Designing a minibinder for a predicted nucleotidyltransferase from Chloroflexota

The target, a predicted nucleotidyltransferase from Chloroflexota or possibly one domain of it: MGENPIWERYRESWREREARRQAEAEARRAAAQEAAERAIRAVAPRYPGIRRVYLFGSVLRPGAFRPDSDIDVGVEGDDGHGLFDFWRELEAAAPGWAFDVRPLDPEDPFSHRVRERGRLIYERTPSGASIGSAGGVGPYPPDLQRPSGDP

The starting design, a minibinder of 79 residues: SKLREELVELILENFPMESREDAELAVEYLLKRRKLDPASAIAIVKGLTPRQKKALFKQFMEYIRAEKRYRRRRGGGRR

Predicted starting complex, target first:
Amino acid sequence: MGENPIWERYRESWREREARRQAEAEARRAAAQEAAERAIRAVAPRYPGIRRVYLFGSVLRPGAFRPDSDIDVGVEGDDGHGLFDFWRELEAAAPGWAFDVRPLDPEDPFSHRVRERGRLIYERTPSGASIGSAGGVGPYPPDLQRPSGDP
Amino acid sequence: SKLREELVELILENFPMESREDAELAVEYLLKRRKLDPASAIAIVKGLTPRQKKALFKQFMEYIRAEKRYRRRRGGGRR
Repeated sequence: MGENPIWERYRESWREREARRQAEAEARRAAAQEAAERAIRAVAPRYPGIRRVYLFGSVLRPGAFRPDSDIDVGVEGDDGHGLFDFWRELEAAAPGWAFDVRPLDPEDPFSHRVRERGRLIYERTPSGASIGSAGGVGPYPPDLQRPSGDP
Repeated sequence: SKLREELVELILENFPMESREDAELAVEYLLKRRKLDPASAIAIVKGLTPRQKKALFKQFMEYIRAEKRYRRRRGGGRR
């Protein structure tokens, strides 16, 4: 009974398959986030009514993004018609990914949570600068962590 | 209005709504929450891709469920 029992090989095989599934799911989530951020930064500047664009939901959470998940996008702005065109163009710019694009209201508790816990990808400013156009920014987006020494 | 009724019919044709009441709530979502005029909403629905229809249907159902809970809590909103 000093040999490696079938039960131990079964448990090891199961752990290996589970680890592979988790790694594949995480790689897919990371690819979705990267594709969405790139698409948002490319497309949002063409829509003057869009002030800010956030990612939120499972695309931001390791282990939470499923194969059938949509990429959740929250938009601040007053361009009701333009949001459907923006949605279509995001899907064109990121083929193979499904998006769920919805407006954020100033007073809505859901919208408050998105602004608080979501990831800001694009912001229109008077100087024309946007967070997305500063592509050399480190791994920490402005809404997660400020660099050391910044107030 | 006649455009609003046209939009209700279009929603019924394009989405698997359980009732006309649900379709009317979906129209309310488009006009009130998405801030569309009825003619624009009609044009948008006619131009939706299958993927957009799937996502928008999810948004409709989220709104409908929340609205029905709110109306039941107020004692008059069984519709």

The site on the target combines a helix, bearing the aromatic side chains of F84 and W87, with a strand that includes A98 to P103. In the starting design, binder residues R34, L36, I44 and L56 gather around the target's F84, while Q52 and A55 lie against its W87. The binder's fourth helix also supplies polar contacts: K58 pairs with the target's D70 and D100, Q59 hydrogen bonds to the strand, and E62 pairs with the target's R102.

All structures and outcomes here are computed rather than measured, so real binding may differ. Each trial makes one edit to the reference, which is the best design up to that point.

Trial 1. R33G removes a side chain on the binder's second helix that only grazes the target's P103 and D105. The edit is predicted to be tolerated, and the starting design remains the reference. Glycine makes no lasting contact with the target. The arginine probably contributes too little in this pose to be missed.

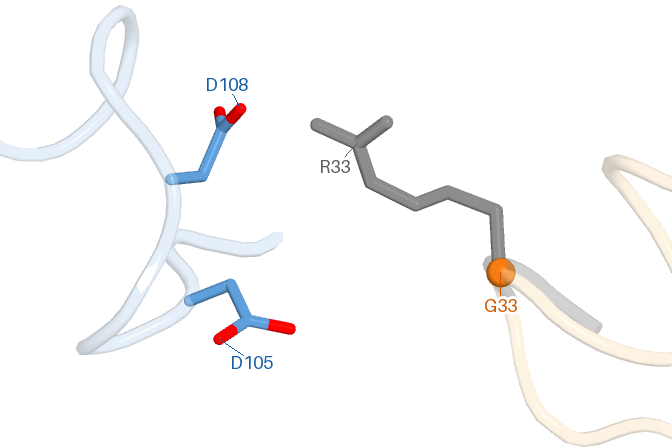
R33G near the target's D105 and D108, with the old side chain in gray, the new residue in orange and target residues in blue. Dashes in these pictures mark polar contacts in a single prediction; the description keeps to bonds found in a majority of the models.

Trial 2. F57R replaces an aromatic residue on the fourth helix that has no stable contact with the target. This is predicted to strengthen binding, and the variant becomes the reference. The arginine also finds no regular partner on the target, so direct contacts do not explain the gain. A longer-range attraction to the site's acidic residues is one possibility.

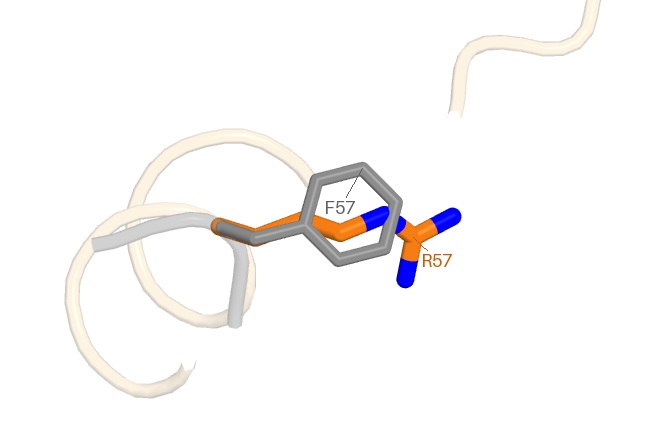
F57R, with no target residue close enough to be drawn.

Trial 3. A55Y puts a large ring on the fourth helix, where the alanine's methyl group rests against the target's W87 and D100. The edit is predicted to be severely damaging and is discarded. The variant cannot be placed on the target with confidence, which leaves its contacts unknown. The space around the alanine is probably too small for tyrosine.

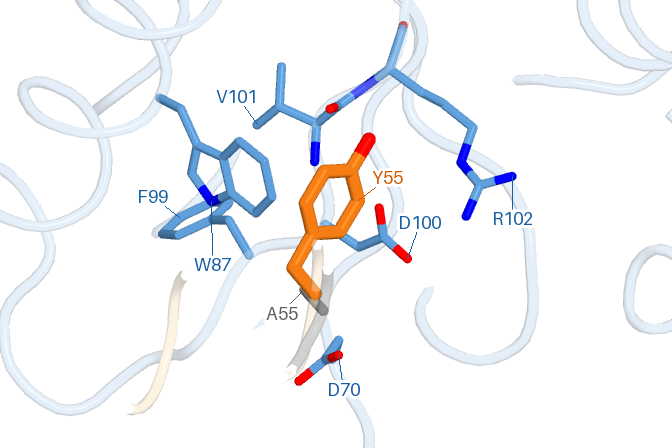
A55Y laid onto the reference pose, among target residues including W87, F99, D100 and R102.

Trial 4. A55R exchanges the same alanine, next to the target's W87 and D100, for a long, positively charged residue. It is predicted to weaken binding greatly, so alanine stays. The arginine touches W87 but forms no salt bridge with D100, and the binder's K58 loses its own bridge to that aspartate. Although the charge might seem to suit an acidic neighbor, the added bulk appears to disturb an existing pair.

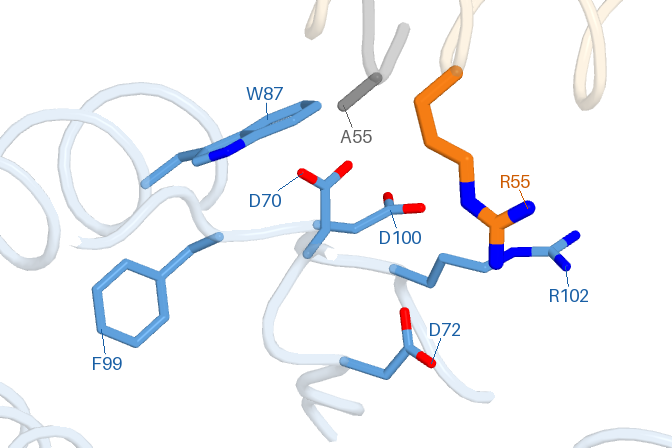
A55R with the target's D70, D72, W87, F99, D100 and R102.

Trial 5. K58R changes the fourth-helix lysine that forms a salt bridge with the target's D100. The exchange is predicted to be advantageous and joins F57R in the reference. The arginine bridges to both D72 and D100 of the target, and the binder's R51 gains a hydrogen bond to the target backbone at S69. A broad guanidinium group can engage neighboring carboxylates more readily than lysine's amino group, which probably outweighs its closeness to the target's positive R102.

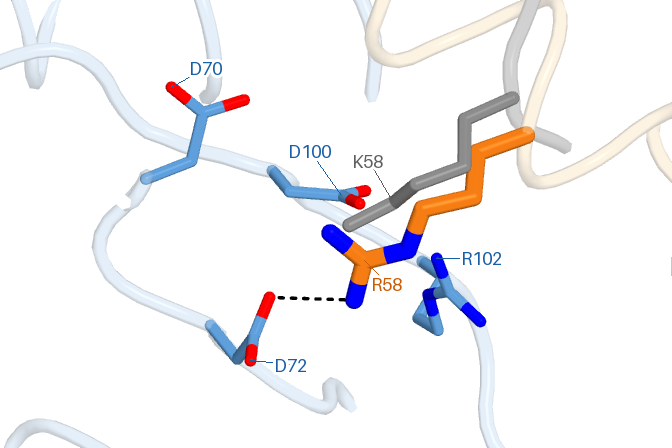
K58R with the target's D70, D72, D100 and R102.

Trial 6. R33Y alters the second-helix arginine, which in the current reference lies against the target's P103 and forms a salt bridge with D105. Tyrosine is predicted to weaken binding and is not kept. Its ring preserves the P103 contact but cannot supply the ion pair. That loss may explain the contrast with R33G, which is made in a design where the arginine hardly engages the target.

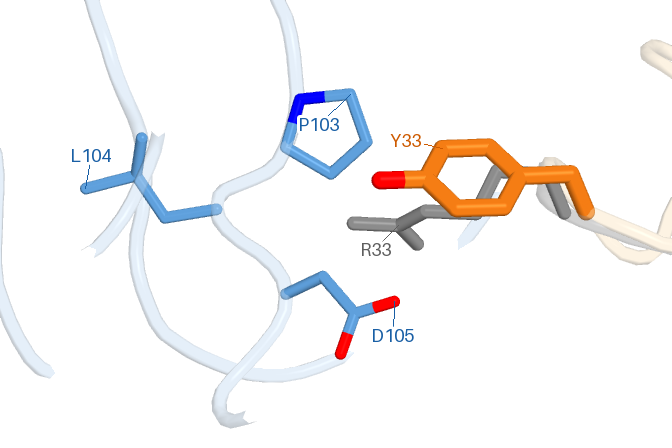
R33Y beside the target's P103, L104 and D105.

Trial 7. Q59M replaces a fourth-helix glutamine that hydrogen bonds to the target's D100 and V101 backbone and leans on R102. The edit is predicted to weaken binding sharply, and the reference stands. Methionine lies instead against the target's W87 and P103. The binder's R34 and R51 gain salt bridges to the target's D105 and E91, respectively, but its R34 leaves F84, R51 leaves S69 and A55 leaves D100. The likely cause is that a thioether cannot reproduce the amide's hydrogen bonds to the strand.

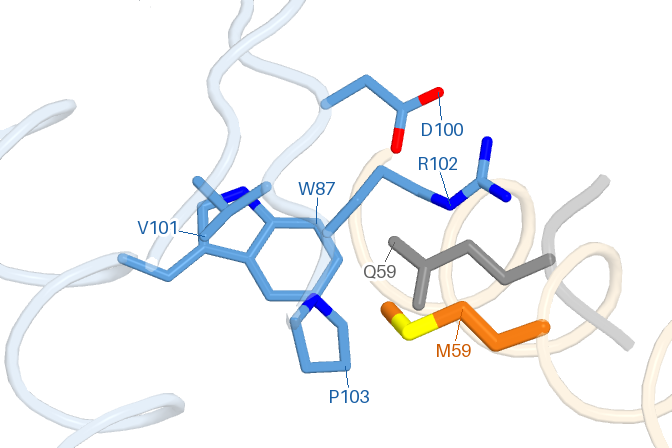
Q59M with the target's W87 and strand residues D100 to P103.

Trial 8. R74N shortens and neutralizes a residue near the end of the fourth helix that has no persistent contact with the target. Binding is predicted to be essentially unchanged, and the reference keeps its arginine. Asparagine likewise stays clear of the target, so the position seems too remote for this exchange to matter.

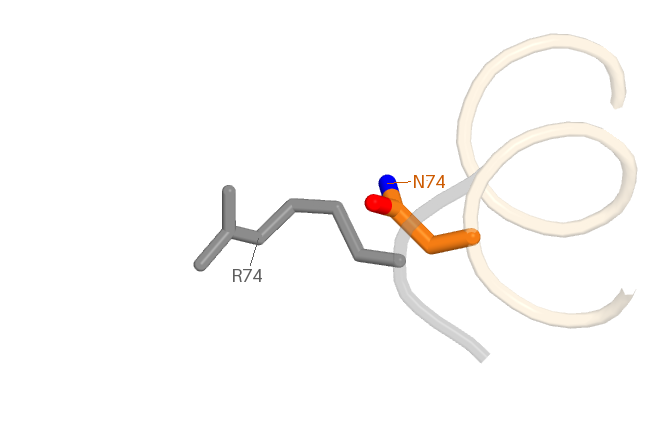
R74N, with the old binder laid onto the new pose and no target residue near enough to be drawn.

Trial 9. D37K reverses the charge of a binder loop residue that makes no sustained contact with the target. The reversal is predicted to be damaging and is set aside. Lysine gains no partner, while elsewhere the binder's R51 loses its hydrogen bond to the target's S69 and the binder's R58 loses its bridge to D72. The effect appears indirect, perhaps a change in the loop that shifts how the binder sits.

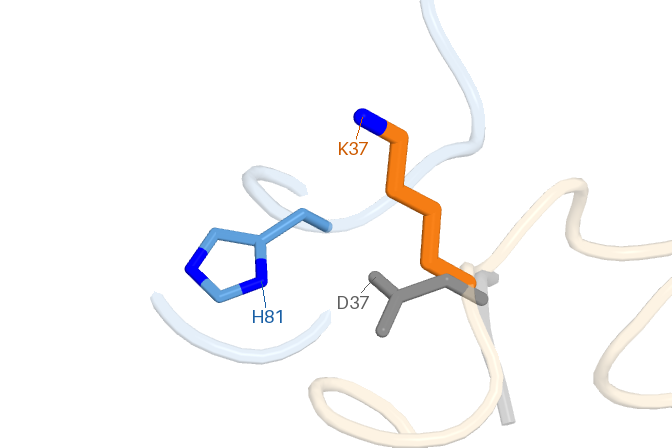
D37K near the target's H81.

Trial 10. R51E reverses a charge early in the fourth helix. The arginine there hydrogen bonds to the target backbone at D68 and S69, pairs with D70 and touches A98. This edit is predicted to be highly damaging, and arginine is retained. Glutamate keeps none of these interactions and brings a negative charge close to the target's D70. The binder's L36 also parts from the target's F84, and its Q52 loses a hydrogen bond to the target's E91. Repulsion by the acidic loop probably compounds the loss of contacts.

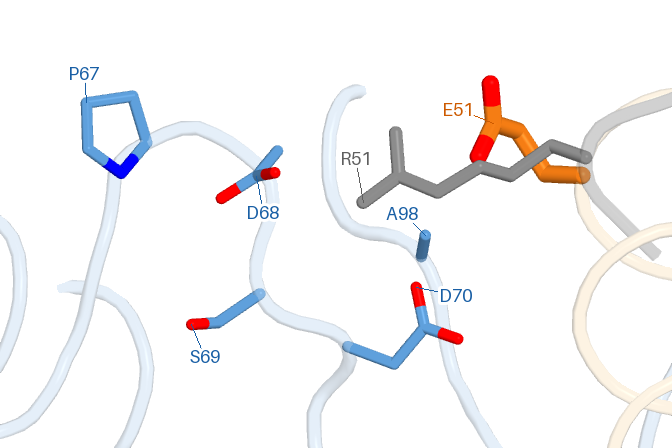
R51E with the target's P67, D68, S69, D70 and A98.

Trial 11. L36M substitutes one hydrophobic residue for another in a binder loop, where leucine sits against the target's H81 and F84. It is predicted to weaken binding substantially and is dropped. Methionine retains only the F84 contact. The binder's L48 reaches F84 and its R33 pairs with the target's D108, but its R51 lets go of the S69 backbone. A longer, more flexible chain may fit less well than a branched one, though the contacts do not readily account for so large an effect.

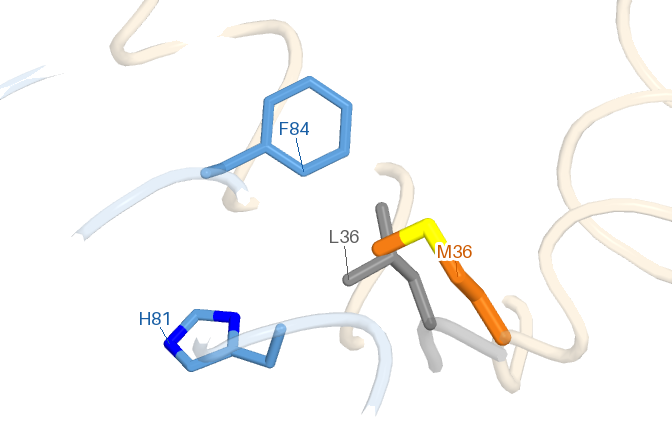
L36M beside the target's H81 and F84.

Trial 12. Q52I places a branched hydrocarbon on the fourth helix, where glutamine touches the target's W87 and hydrogen bonds to E91. Isoleucine is predicted to strengthen binding and enters the reference alongside F57R and K58R. It lies against both W87 and R88 of the target, while the binder's T49 takes over hydrogen bonding to E91. The binder's R51 gives up its bonds to the target's S69 and D70 and settles against E91 and G96. Better nonpolar packing on the target helix is the likely benefit, and those loop bonds appear to be replaceable.

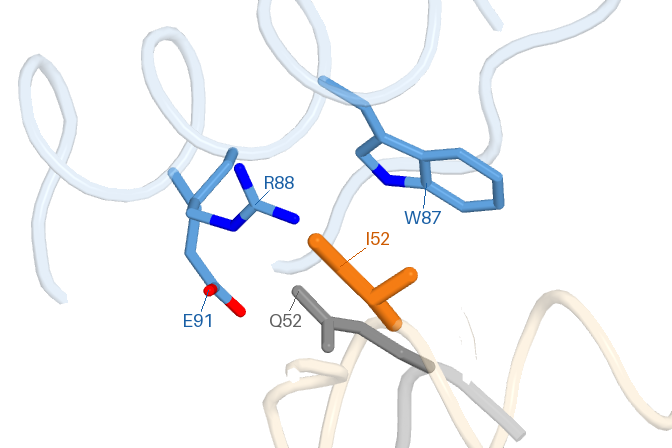
Q52I with the target's W87, R88 and E91.

Trial 13. L36V shortens the loop leucine, which now contacts the target's G80 and H81. Valine is predicted to be tolerated, with no clear advantage, so leucine remains. The new side chain touches the target's G80 and F84, and the binder's S40 picks up H81. Taken with L36M, this suggests that a compact, branched side chain suits the position even when its exact partners change.

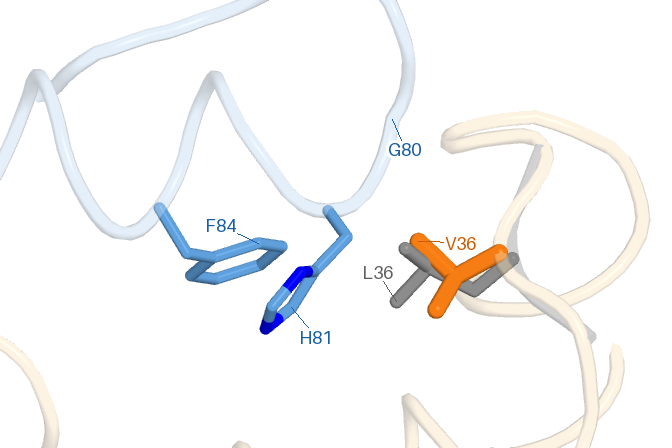
L36V with the target's G80, H81 and F84, the old binder laid onto the new pose.

Trial 14. Q59M is now made in the reference that carries Q52I, where the glutamine still bonds to the target's D100 and V101 backbone and touches R102. The edit is again predicted to be severely damaging and is not adopted. Methionine once more turns to the target's W87 and P103. The binder's R33 and R51 gain salt bridges to the target's D105 and E91, respectively, and R51 leaves G96. In both backgrounds, new ion pairs elsewhere seem unable to make up for lost hydrogen bonding to the strand.

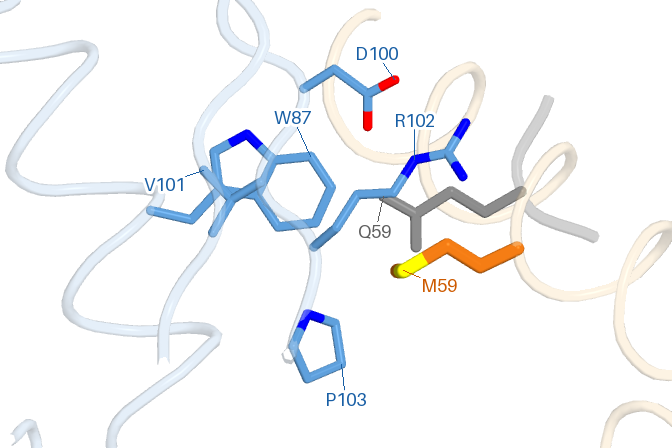
Q59M in the design carrying Q52I, with the target's W87 and D100 to P103.

Trial 15. E6M removes a negative charge from the binder's first helix, at a position with no regular target partner. The predicted effect on binding is neutral, and the reference is unchanged. Methionine does not engage the target either, presumably because it lies well outside the interface.

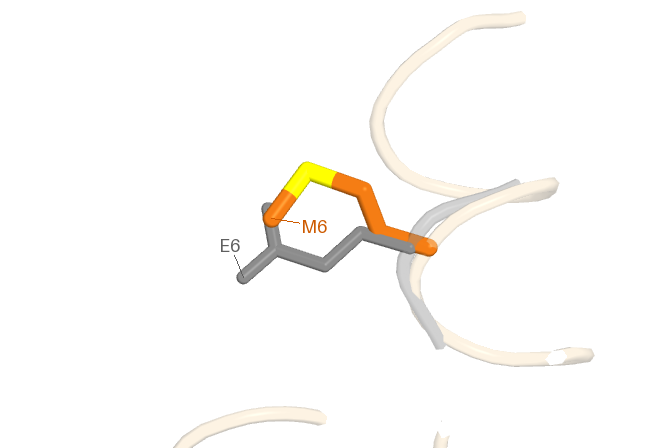
E6M, with no target residue within drawing distance.

Trial 16. A55V adds two methyl groups to the fourth-helix alanine that lies against the target's W87 and D100. This is predicted to be tolerated, though it does not displace the reference. Valine keeps both contacts, and the binder's L56 and Q59 now touch W87 as well. The position apparently has room for a modest increase in size, well short of tyrosine or arginine, but the extra packing brings no evident gain.

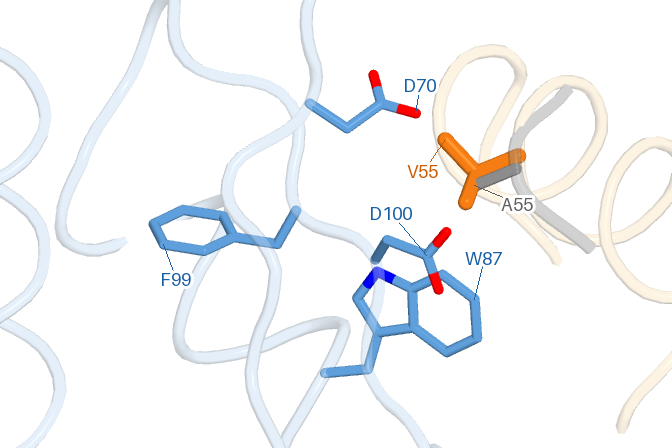
A55V with the target's D70, W87, F99 and D100.

Trial 17. Q59H introduces an imidazole ring in place of the amide that bonds to the target's D100 and V101 backbone, alongside R102. The edit is predicted to leave binding about the same, and glutamine stays. Histidine keeps a hydrogen bond to D100 and rests against the target's W87, D100 and R102. The V101 bond is absent, and the binder's R51 moves off the target's E91. The contrast with methionine suggests that a polar link to D100 is the important feature, with ring packing perhaps offsetting the missing backbone bond.

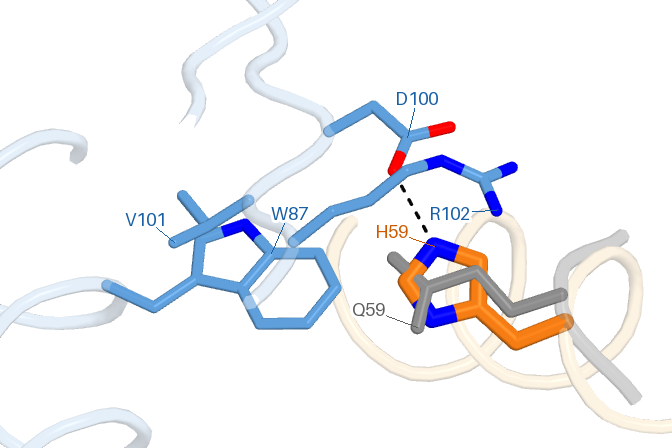
Q59H with the target's W87, D100, V101 and R102.

The best design carries Q52I, F57R and K58R. Together these edits are predicted to strengthen binding greatly over the starting design, and the interface is modelled with confidence.

Its sequence: SKLREELVELILENFPMESREDAELAVEYLLKRRKLDPASAIAIVKGLTPRIKKALRRQFMEYIRAEKRYRRRRGGGRR

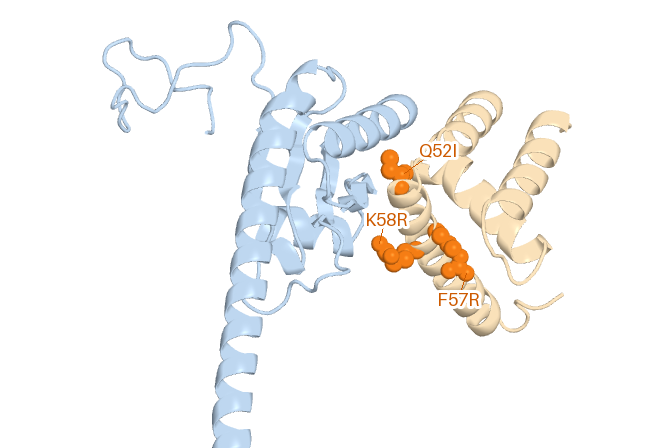
The whole final complex, with the target in pale blue, the binder in pale orange and the side chains changed by Q52I, F57R and K58R as orange spheres.

The predictions favor a binder that covers the target's aromatic helix with mostly nonpolar side chains. Binder residues R34, I44 and L56 surround the target's F84, although none is varied here. Against the target's W87 and R88, isoleucine is preferred to glutamine at binder position 52, with the binder's T49 providing a polar partner for E91. Position 55 calls for a small residue, alanine or valine, and position 36 for a branched one, leucine or valine.

Along the target's strand and acidic loop, the predictions favor hydrogen bonding and positive charge. Binder position 59 needs a partner for the target's D100, such as glutamine or histidine. Arginine is preferred to lysine at 58, where its partners vary among the target's aspartates and it pairs with D70 in the final model. The binder's E62, also unvaried, complements the target's R102. Arginine is worth keeping at binder positions 51 and 33, the latter at least where it can reach the target's D105. The binder's R57 and D37 are favored despite having no direct partner.

The edits to avoid, according to the predictions, are large side chains at binder position 55, methionine at 36 or 59, glutamate at 51 and, less severely, tyrosine at 33 or lysine at 37.